Q: The target is an (R)-specific enoyl-CoA hydratase from Planococcaceae.

Target sequence: MLLSKDYRLGKSFEELEVGASLQITENIEDKDLLLYLGLTNDSNPLYIQHEYAALTKYEKPIVPAIMLNGIVTSAISKYLPGPGSYVSAIQLNYPTPMYHNETLQMHLQIISKREDTRDIIIRIEGKNQSEEVVIYGDVTVLPPTKLV

Starting minibinder: NEEEEEGNFSSVEEMSIFRALRIARRYARKAQEALEEGDENYRFPGKSGEAAVEHAEKLVEEFEQMLEDYYNQ

This is the structural model for those sequences.
């Protein structure tokens, strides 16, 4: 197997370049919703109750916004910068609801490296299969420190 | 005010799977009731009729297996 030598830790501040990007695709499945609701004990009827959601402008249950954040932070933890990354701030917007059993195409790109704080700003844009933006904004990340 | 004691779970993993299973069972029951009543508007999620029942019951089976696997590790 040709695994990266950095599989255990992600890229350090020095190794990261502005413009580095990542594209991921995720399917939002009902199993994941139920695990999220069980984990958080979140009983919001908008997330699971069809009879309630049908009475709202959303018409059917929506994916909780925090699940979308989890996809973003998971990509950061896995790939860019990768393991050991610390998310220090999230500024995300959800202009269009995401629905269950739909596909999310997420783009992440480093738009800034800040020498004084030694962190990076990652720009996020996620779209559904109809090209509607369901999540966008910026995430501030402290890259991992390499072990000696 | 400790929610963990209300559930008596040994881990967050156990708690999450158990609560997911409980939710799946509730919605399998709702889907079956909707099917028997002829409620064509019921959805779980995105599916109706027999398909909603089958989907919910498959999730029940999946979480039952996950919980069993958790206890047998």
């Amino acid at each position: 197997m040709l695994l990266s030598k950095d599989y255990r830790l992600g890229k350090s501040f020095e190794e990261l370049e502005v413009g580095a990007s990542l594209q991921i695709t995720e399917n939002i499945e009902d199993k994941d919703l139920l695990l999220y609701l069980g984990l958080t004990n979140d009983s919001n009827p908008l997330y699971i109750q069809h009879e309630y959601a049908a009475l709202t402008k959303y018409e059917k249950p929506i994916v909780p916004a925090i699940m979308l954040n989890g996809i973003v932070t998971s990509a950061i933890s896995k790939y860019l910068p990768g393991p050991g990354s610390y998310v220090s701030a999230i500024q995300l917007n959800y202009p269009t609801p995401m629905y269950h059993n739909e596909t999310l195409q997420m783009h992440l790109q480093i738009i800034s490296k800040r020498e004084d704080t030694r962190d990076i700003i990652i720009r996020i844009e996620g779209k559904n299969q109809s090209e509607e933006v369901v999540i966008y904004g910026d995430v501030t990340v402290l890259p991992p420190t390499k072990l000696v | 005010n400790e929610e963990e004691e209300e559930g008596n779970f040994s881990s967050v993993e156990e708690m999450s799977i158990f609560r997911a299973l409980r939710i799946a069972r509730r919605y399998a029951r709702k889907a079956q009731e909707a099917l028997e009543e002829g409620d064509e508007n019921y959805r779980f999620p995105g599916k109706s009729g027999e398909a909603a029942v089958e989907h919910a019951e498959k999730l029940v089976e999946e979480f039952e297996q996950m919980l069993e696997d958790y206890y047998n590790q």

A: All structures and effects on binding described here come from computational prediction, not from laboratory measurement.

Q: The first variant puts arginine in place of the binder's Lys30, which pairs with target Glu51, and leucine in place of Pro45, a loop residue resting on target Asp30. What happens?

A: The predicted effect is strongly positive, and this becomes the baseline. Arg30 keeps the salt bridge, Leu45 reaches beyond Asp30 to the target's Leu33 and His100, and binder Phe44 now meets target Ile48. The loop probably fits more snugly, though neither replacement can be credited alone.

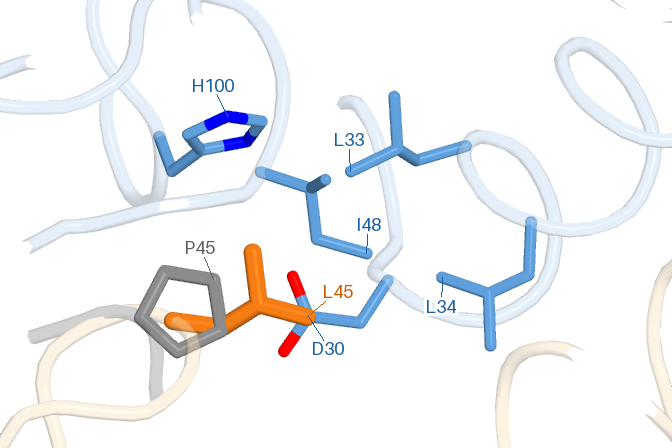
Leucine in place of Pro45 near target Asp30, Leu33 and His100, with the old side chain gray, the new one orange and target residues blue. Throughout, dashed lines are the polar contacts of just the one model drawn; only those that persist from model to model count as bonds in the text.

Q: What about aspartate in place of Glu6, in the binder's first helix, with no steady target contact?

A: It is predicted to be harmless, and the baseline stays. Asp6 keeps the charge and likewise makes no lasting contact.

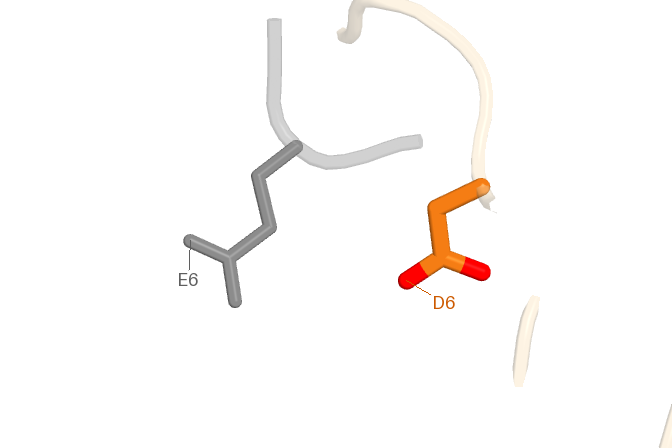
Aspartate in place of Glu6, with the old binder overlaid on the new pose and no target residue nearby.

Q: Leu59, in the binder's third helix, lies against target Lys31. How does arginine fare there?

A: It is predicted to be very harmful. Arg59 forms a salt bridge with target Asp30 and touches Lys31 and Leu34, but binder Ile23, Phe44 and Leu45 each lose a hydrophobic contact. The long, charged side chain seems to unsettle the surrounding packing.

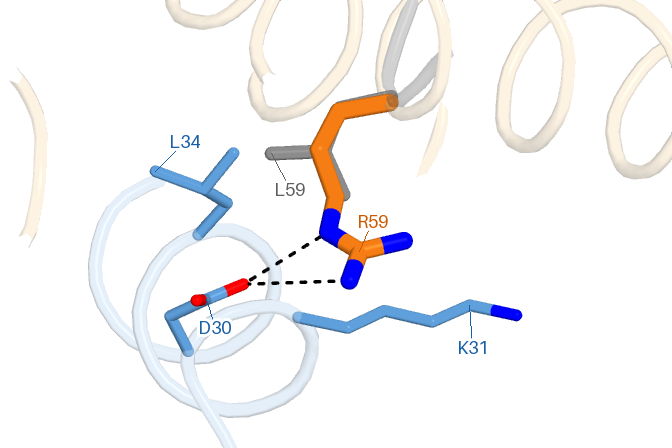
Arginine in place of Leu59, beside target Asp30, Lys31 and Leu34.

Q: Next comes tyrosine in place of the binder's Ile23, which sits on target Leu34 and Leu37, with asparagine in place of His55, which packs against and hydrogen-bonds to target Asp30.

A: The predicted effect is negative. Tyr23 retains only Leu37, Asn55 keeps the hydrogen bond without the packing, and binder Phe44 leaves target Ile48. Either replacement could be loosening the fit.

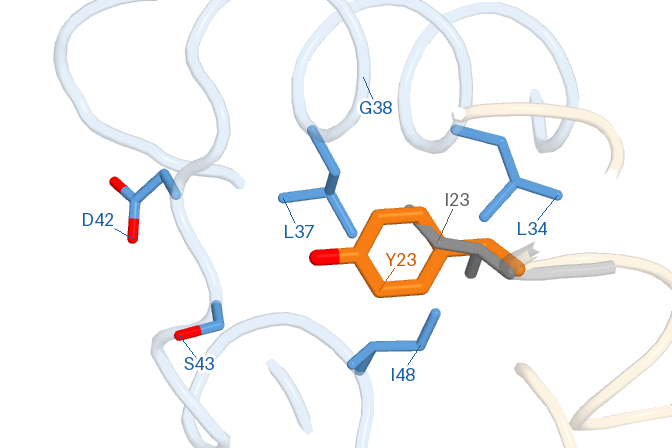
Tyrosine in place of Ile23, near target Leu34, Leu37 and Ile48.

Q: And methionine in place of the binder's Leu59, by target Lys31, with glutamine in place of Phe63, which covers target Lys31, Leu34 and Leu35?

A: This pair is predicted to be very harmful. No reliable binding arrangement emerges, so the new contacts are unknown. Losing an aromatic ring over the leucines is a plausible cause, but methionine may contribute.

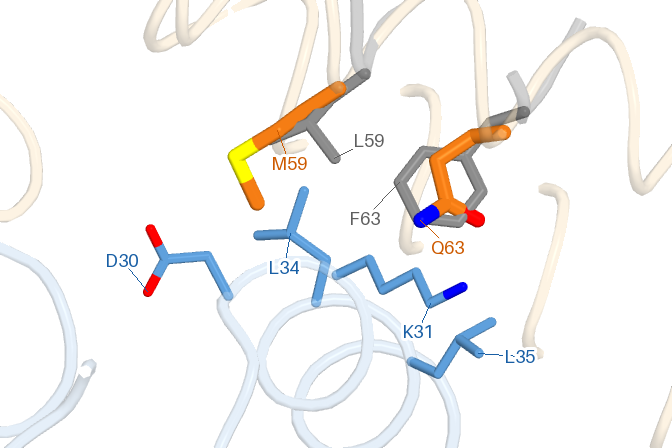
Methionine and glutamine in place of Leu59 and Phe63, with target Asp30, Lys31, Leu34 and Leu35.

Q: In the binder's second helix, Val12 grazes target Leu39, and Arg19 lies against target Gly38 and Asn41. Suppose they become tryptophan and histidine, respectively?

A: Together they are predicted to be harmful. Trp12 settles on Leu39 and binder Ser16 hydrogen-bonds to the backbone of target Leu35, but His19 touches only Gly38. Histidine's shorter reach may outweigh the gains.

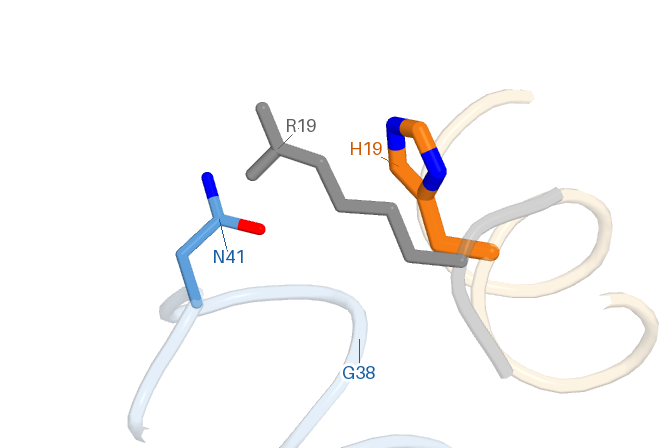
Histidine in place of Arg19, beside target Gly38 and Asn41.

Q: What of methionine in place of the binder's Arg30, the partner of target Glu51, plus tyrosine in place of Phe63, over target Lys31, Leu34 and Leu35?

A: The predicted effect is negative. Tyr63 preserves the packing and hydrogen-bonds to the backbone of Lys31, and binder Ser16 bonds to that of Leu35. Met30, however, has no steady contact, making the lost salt bridge the likelier cause.

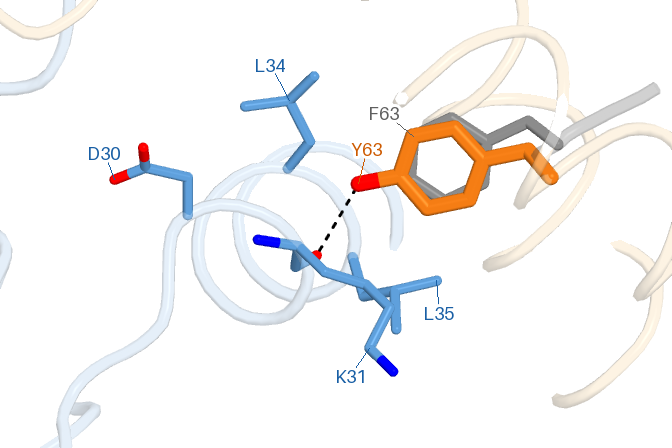
Tyrosine in place of Phe63, with target Asp30, Lys31, Leu34 and Leu35.

Q: Binder Tyr27 rests on target Ile48, and binder Arg43 on target His50. What if they become tryptophan and lysine, respectively?

A: The prediction is strongly negative. Both contacts survive, Trp27 also touches target Gln49, and binder Ser16 bonds to the backbone of target Leu35, so the contacts don't explain it.

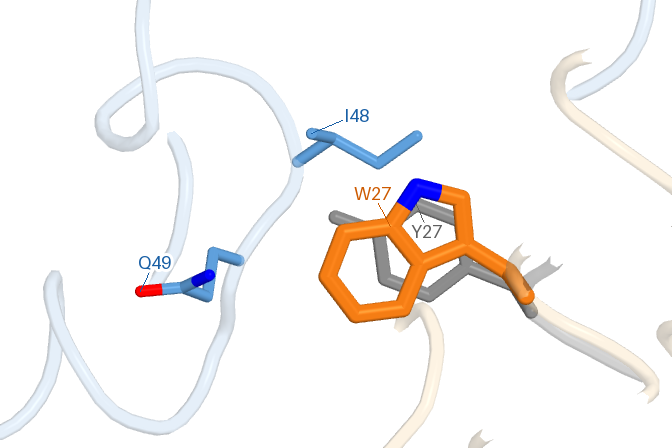
Tryptophan in place of Tyr27, beside target Ile48 and Gln49.

Q: Now arginine in place of the binder's Lys47, in a loop, and serine in place of Lys58, in the third helix. Neither lysine steadily touches the target.

A: This is predicted to be helpful and becomes the baseline. Arg47 forms a salt bridge with target Asp30, binder Glu62 regains its starting one with target Lys31, and Ser58 makes no steady contact. Better charge pairing may be the reason, with either replacement contributing.

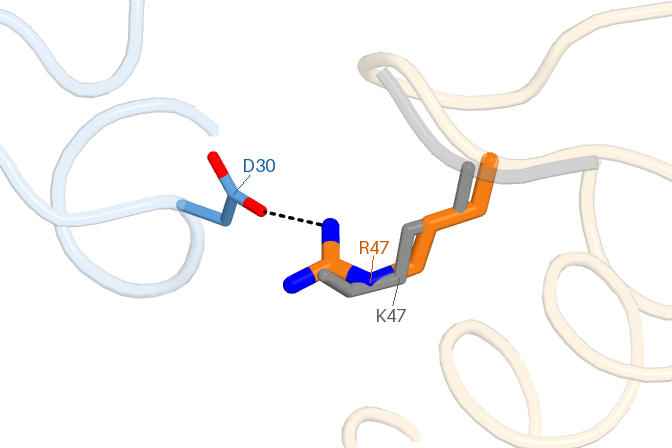
Arginine in place of Lys47, near target Asp30.

Q: In this baseline, binder Tyr27 touches target Ile48 and Gln49. What does tryptophan do there by itself?

A: Alone, it is predicted to be very harmful. Trp27 touches the same residues, leaving the cause unclear, although the larger ring may fit poorly. It could account for the earlier result with Lys43.

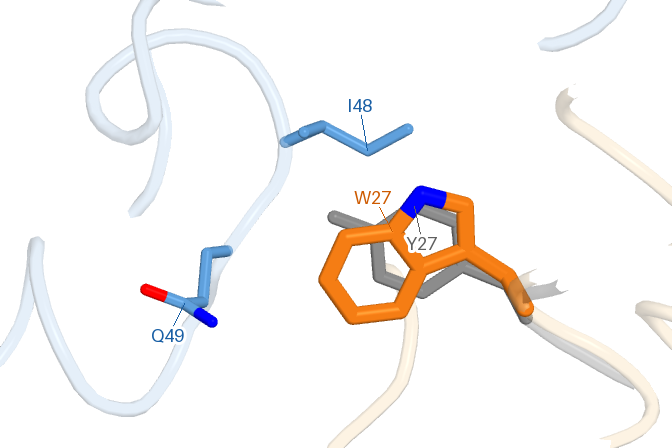
Tryptophan alone in place of Tyr27, with target Ile48 and Gln49.

Q: How about alanine in place of the binder's Arg43, on target His50, and arginine in place of Glu62, which pairs with target Lys31?

A: The predicted effect is negative. Ala43 still touches His50, while Arg62 brings a positive charge up against Lys31. Repulsion where there was attraction is a likely cause, though alanine's smaller surface may matter too.

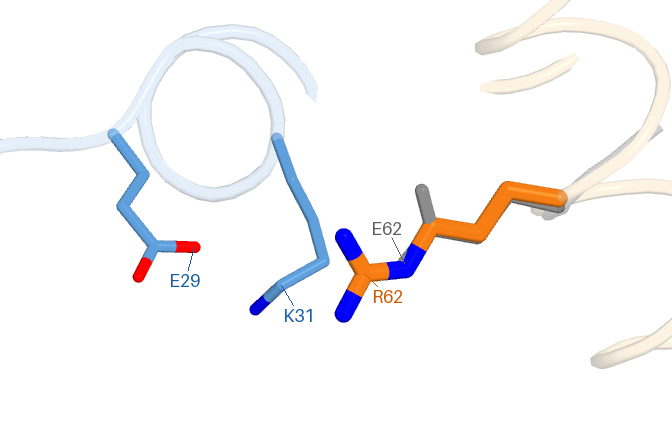
Arginine in place of Glu62, near target Glu29 and Lys31.

Q: Binder Leu45 nestles against target Asp30, Leu33 and His100. What does phenylalanine do in its place?

A: It is predicted to be harmless, and leucine stays. Phe45 keeps those contacts and adds target Leu34, suggesting room for a ring but no advantage from it.

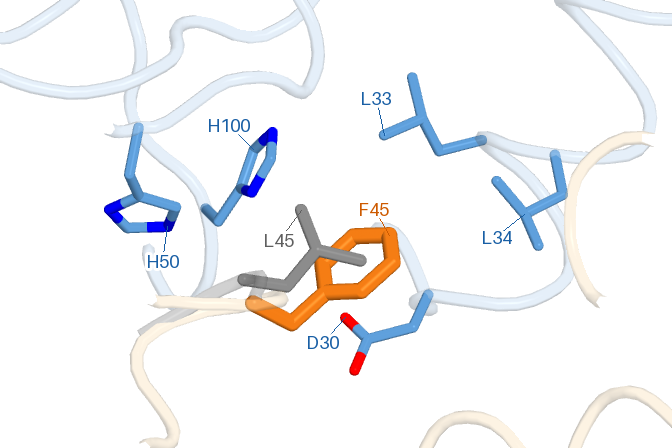
Phenylalanine in place of Leu45, among target Asp30, Leu33, Leu34 and His100.

Q: And leucine in place of the binder's Arg19, which now hydrogen-bonds to the backbone of target Gly38 besides touching Gly38 and Asn41?

A: The predicted effect is large and negative. Leu19 only rests on Gly38, and binder Leu45 loses target His100. The site appears to need arginine's reach and polar tip.

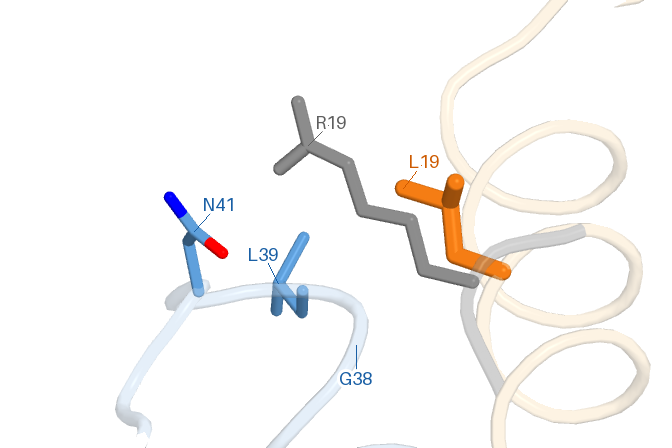
Leucine in place of Arg19, beside target Gly38, Leu39 and Asn41.

Q: Ser16, in the binder's second helix, hydrogen-bonds to the backbone of target Leu35 and touches Leu39. What about threonine?

A: Threonine is predicted to be helpful and joins the baseline. It gives up that bond but packs against both leucines, probably thanks to its extra methyl group. Backbone hydrogen bonds also appear from binder Asn41 to target His50 and from binder Leu45 to target Asn101.

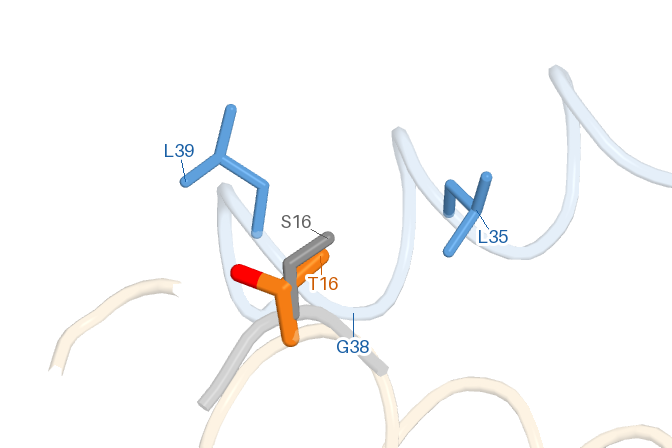
Threonine in place of Ser16, with target Leu35, Gly38 and Leu39.

Q: Does aspartate in place of Glu36, a second-helix binder residue with no steady target contact, matter?

A: The predicted effect is neutral, so glutamate stays. Asp36 also remains clear of the target.

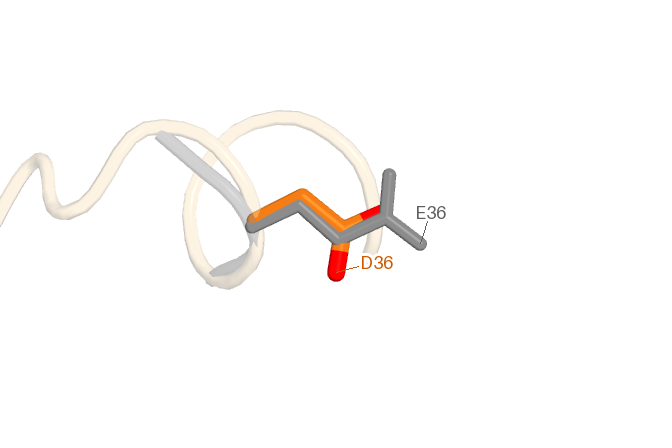
Aspartate in place of Glu36, with no target residue nearby.

Q: What about lysine in place of the binder's Ala24, which just brushes target Leu34, with asparagine in place of Arg43, on target His50?

A: They are predicted to be very harmful, and the binder's placement becomes too uncertain to assign contacts. Lysine may crowd a tight, hydrophobic spot, but asparagine cannot be ruled out.

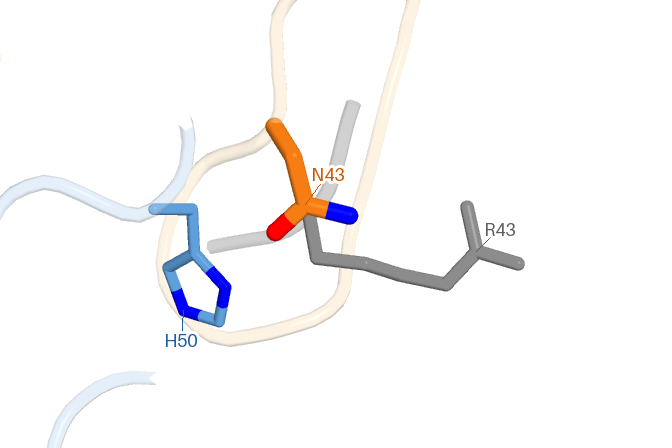
Asparagine in place of Arg43, near target His50.

Q: And aspartate in place of the binder's Glu2, in the first helix, with proline in place of Asn8, in the following loop? Neither has a lasting target contact.

A: These are predicted to be harmless, leaving the baseline unchanged. Both new residues stay off the interface as well.

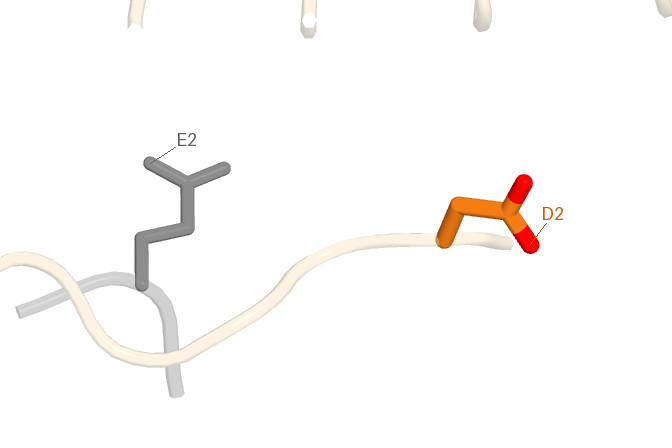
Aspartate in place of Glu2, with the old binder overlaid on the new pose and no target residue nearby.

Q: Take lysine in place of the binder's Arg19, on target Gly38 and Asn41, and tyrosine in place of Leu45, which touches target Asp30, Leu33 and His100 and bonds through its backbone to Asn101.

A: The predicted effect is strongly negative. Lys19 hydrogen-bonds to target Asn41 instead of the Gly38 backbone. Tyr45 trades Leu33 and Asn101 for target His50, while binder Asn41 loses its bond to His50 and binder Phe44 leaves target Ile48. Since phenylalanine is tolerated, the hydroxyl may disturb the loop, but losing Arg19 could also be responsible.

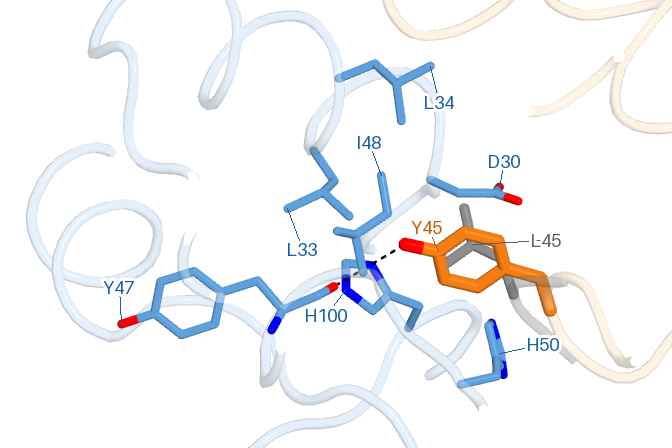
Tyrosine in place of Leu45, among target Asp30, Leu33, His50 and His100.

Q: Which design is best overall?

A: The baseline carrying Thr16, Arg30, Leu45, Arg47 and Ser58 has a confidently modelled interface and is predicted to bind far better than the start. Arg47's salt bridge, however, is not among its steady contacts.

Final sequence: NEEEEEGNFSSVEEMTIFRALRIARRYARRAQEALEEGDENYRFLGRSGEAAVEHAESLVEEFEQMLEDYYNQ

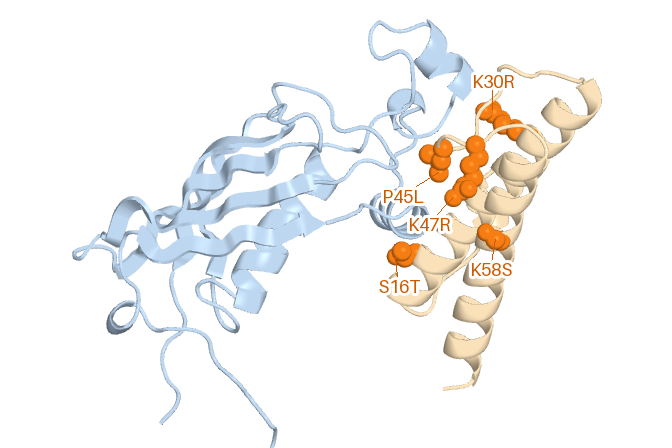
The final complex, with the target pale blue, the binder pale orange and side chains that differ from the start as orange spheres.

Q: What does this target want from a binder?

A: The predictions favor close nonpolar packing on the target's Leu34, Leu35, Leu37 and Leu39, supplied by binder Thr16, Ala20, Ile23 and Phe63, with Leu59 alongside. They favor leucine or phenylalanine at binder position 45, against target Leu33 and His100, and the binder's Tyr27 and Phe44 on target Ile48.

Around this packing, they favor binder Arg19 at the target's Gly38 backbone, binder Arg30 opposite target Glu51, binder Glu62 opposite target Lys31, and binder His55 at target Asp30.

The clearest things to avoid in the binder are tryptophan at 27, arginine at 59 and leucine at 19. Paired replacements also caution against bulk at 23 or 24, glutamine at 63 and positive charge at 62. An added contact is no gain in predicted binding if the packing around it suffers.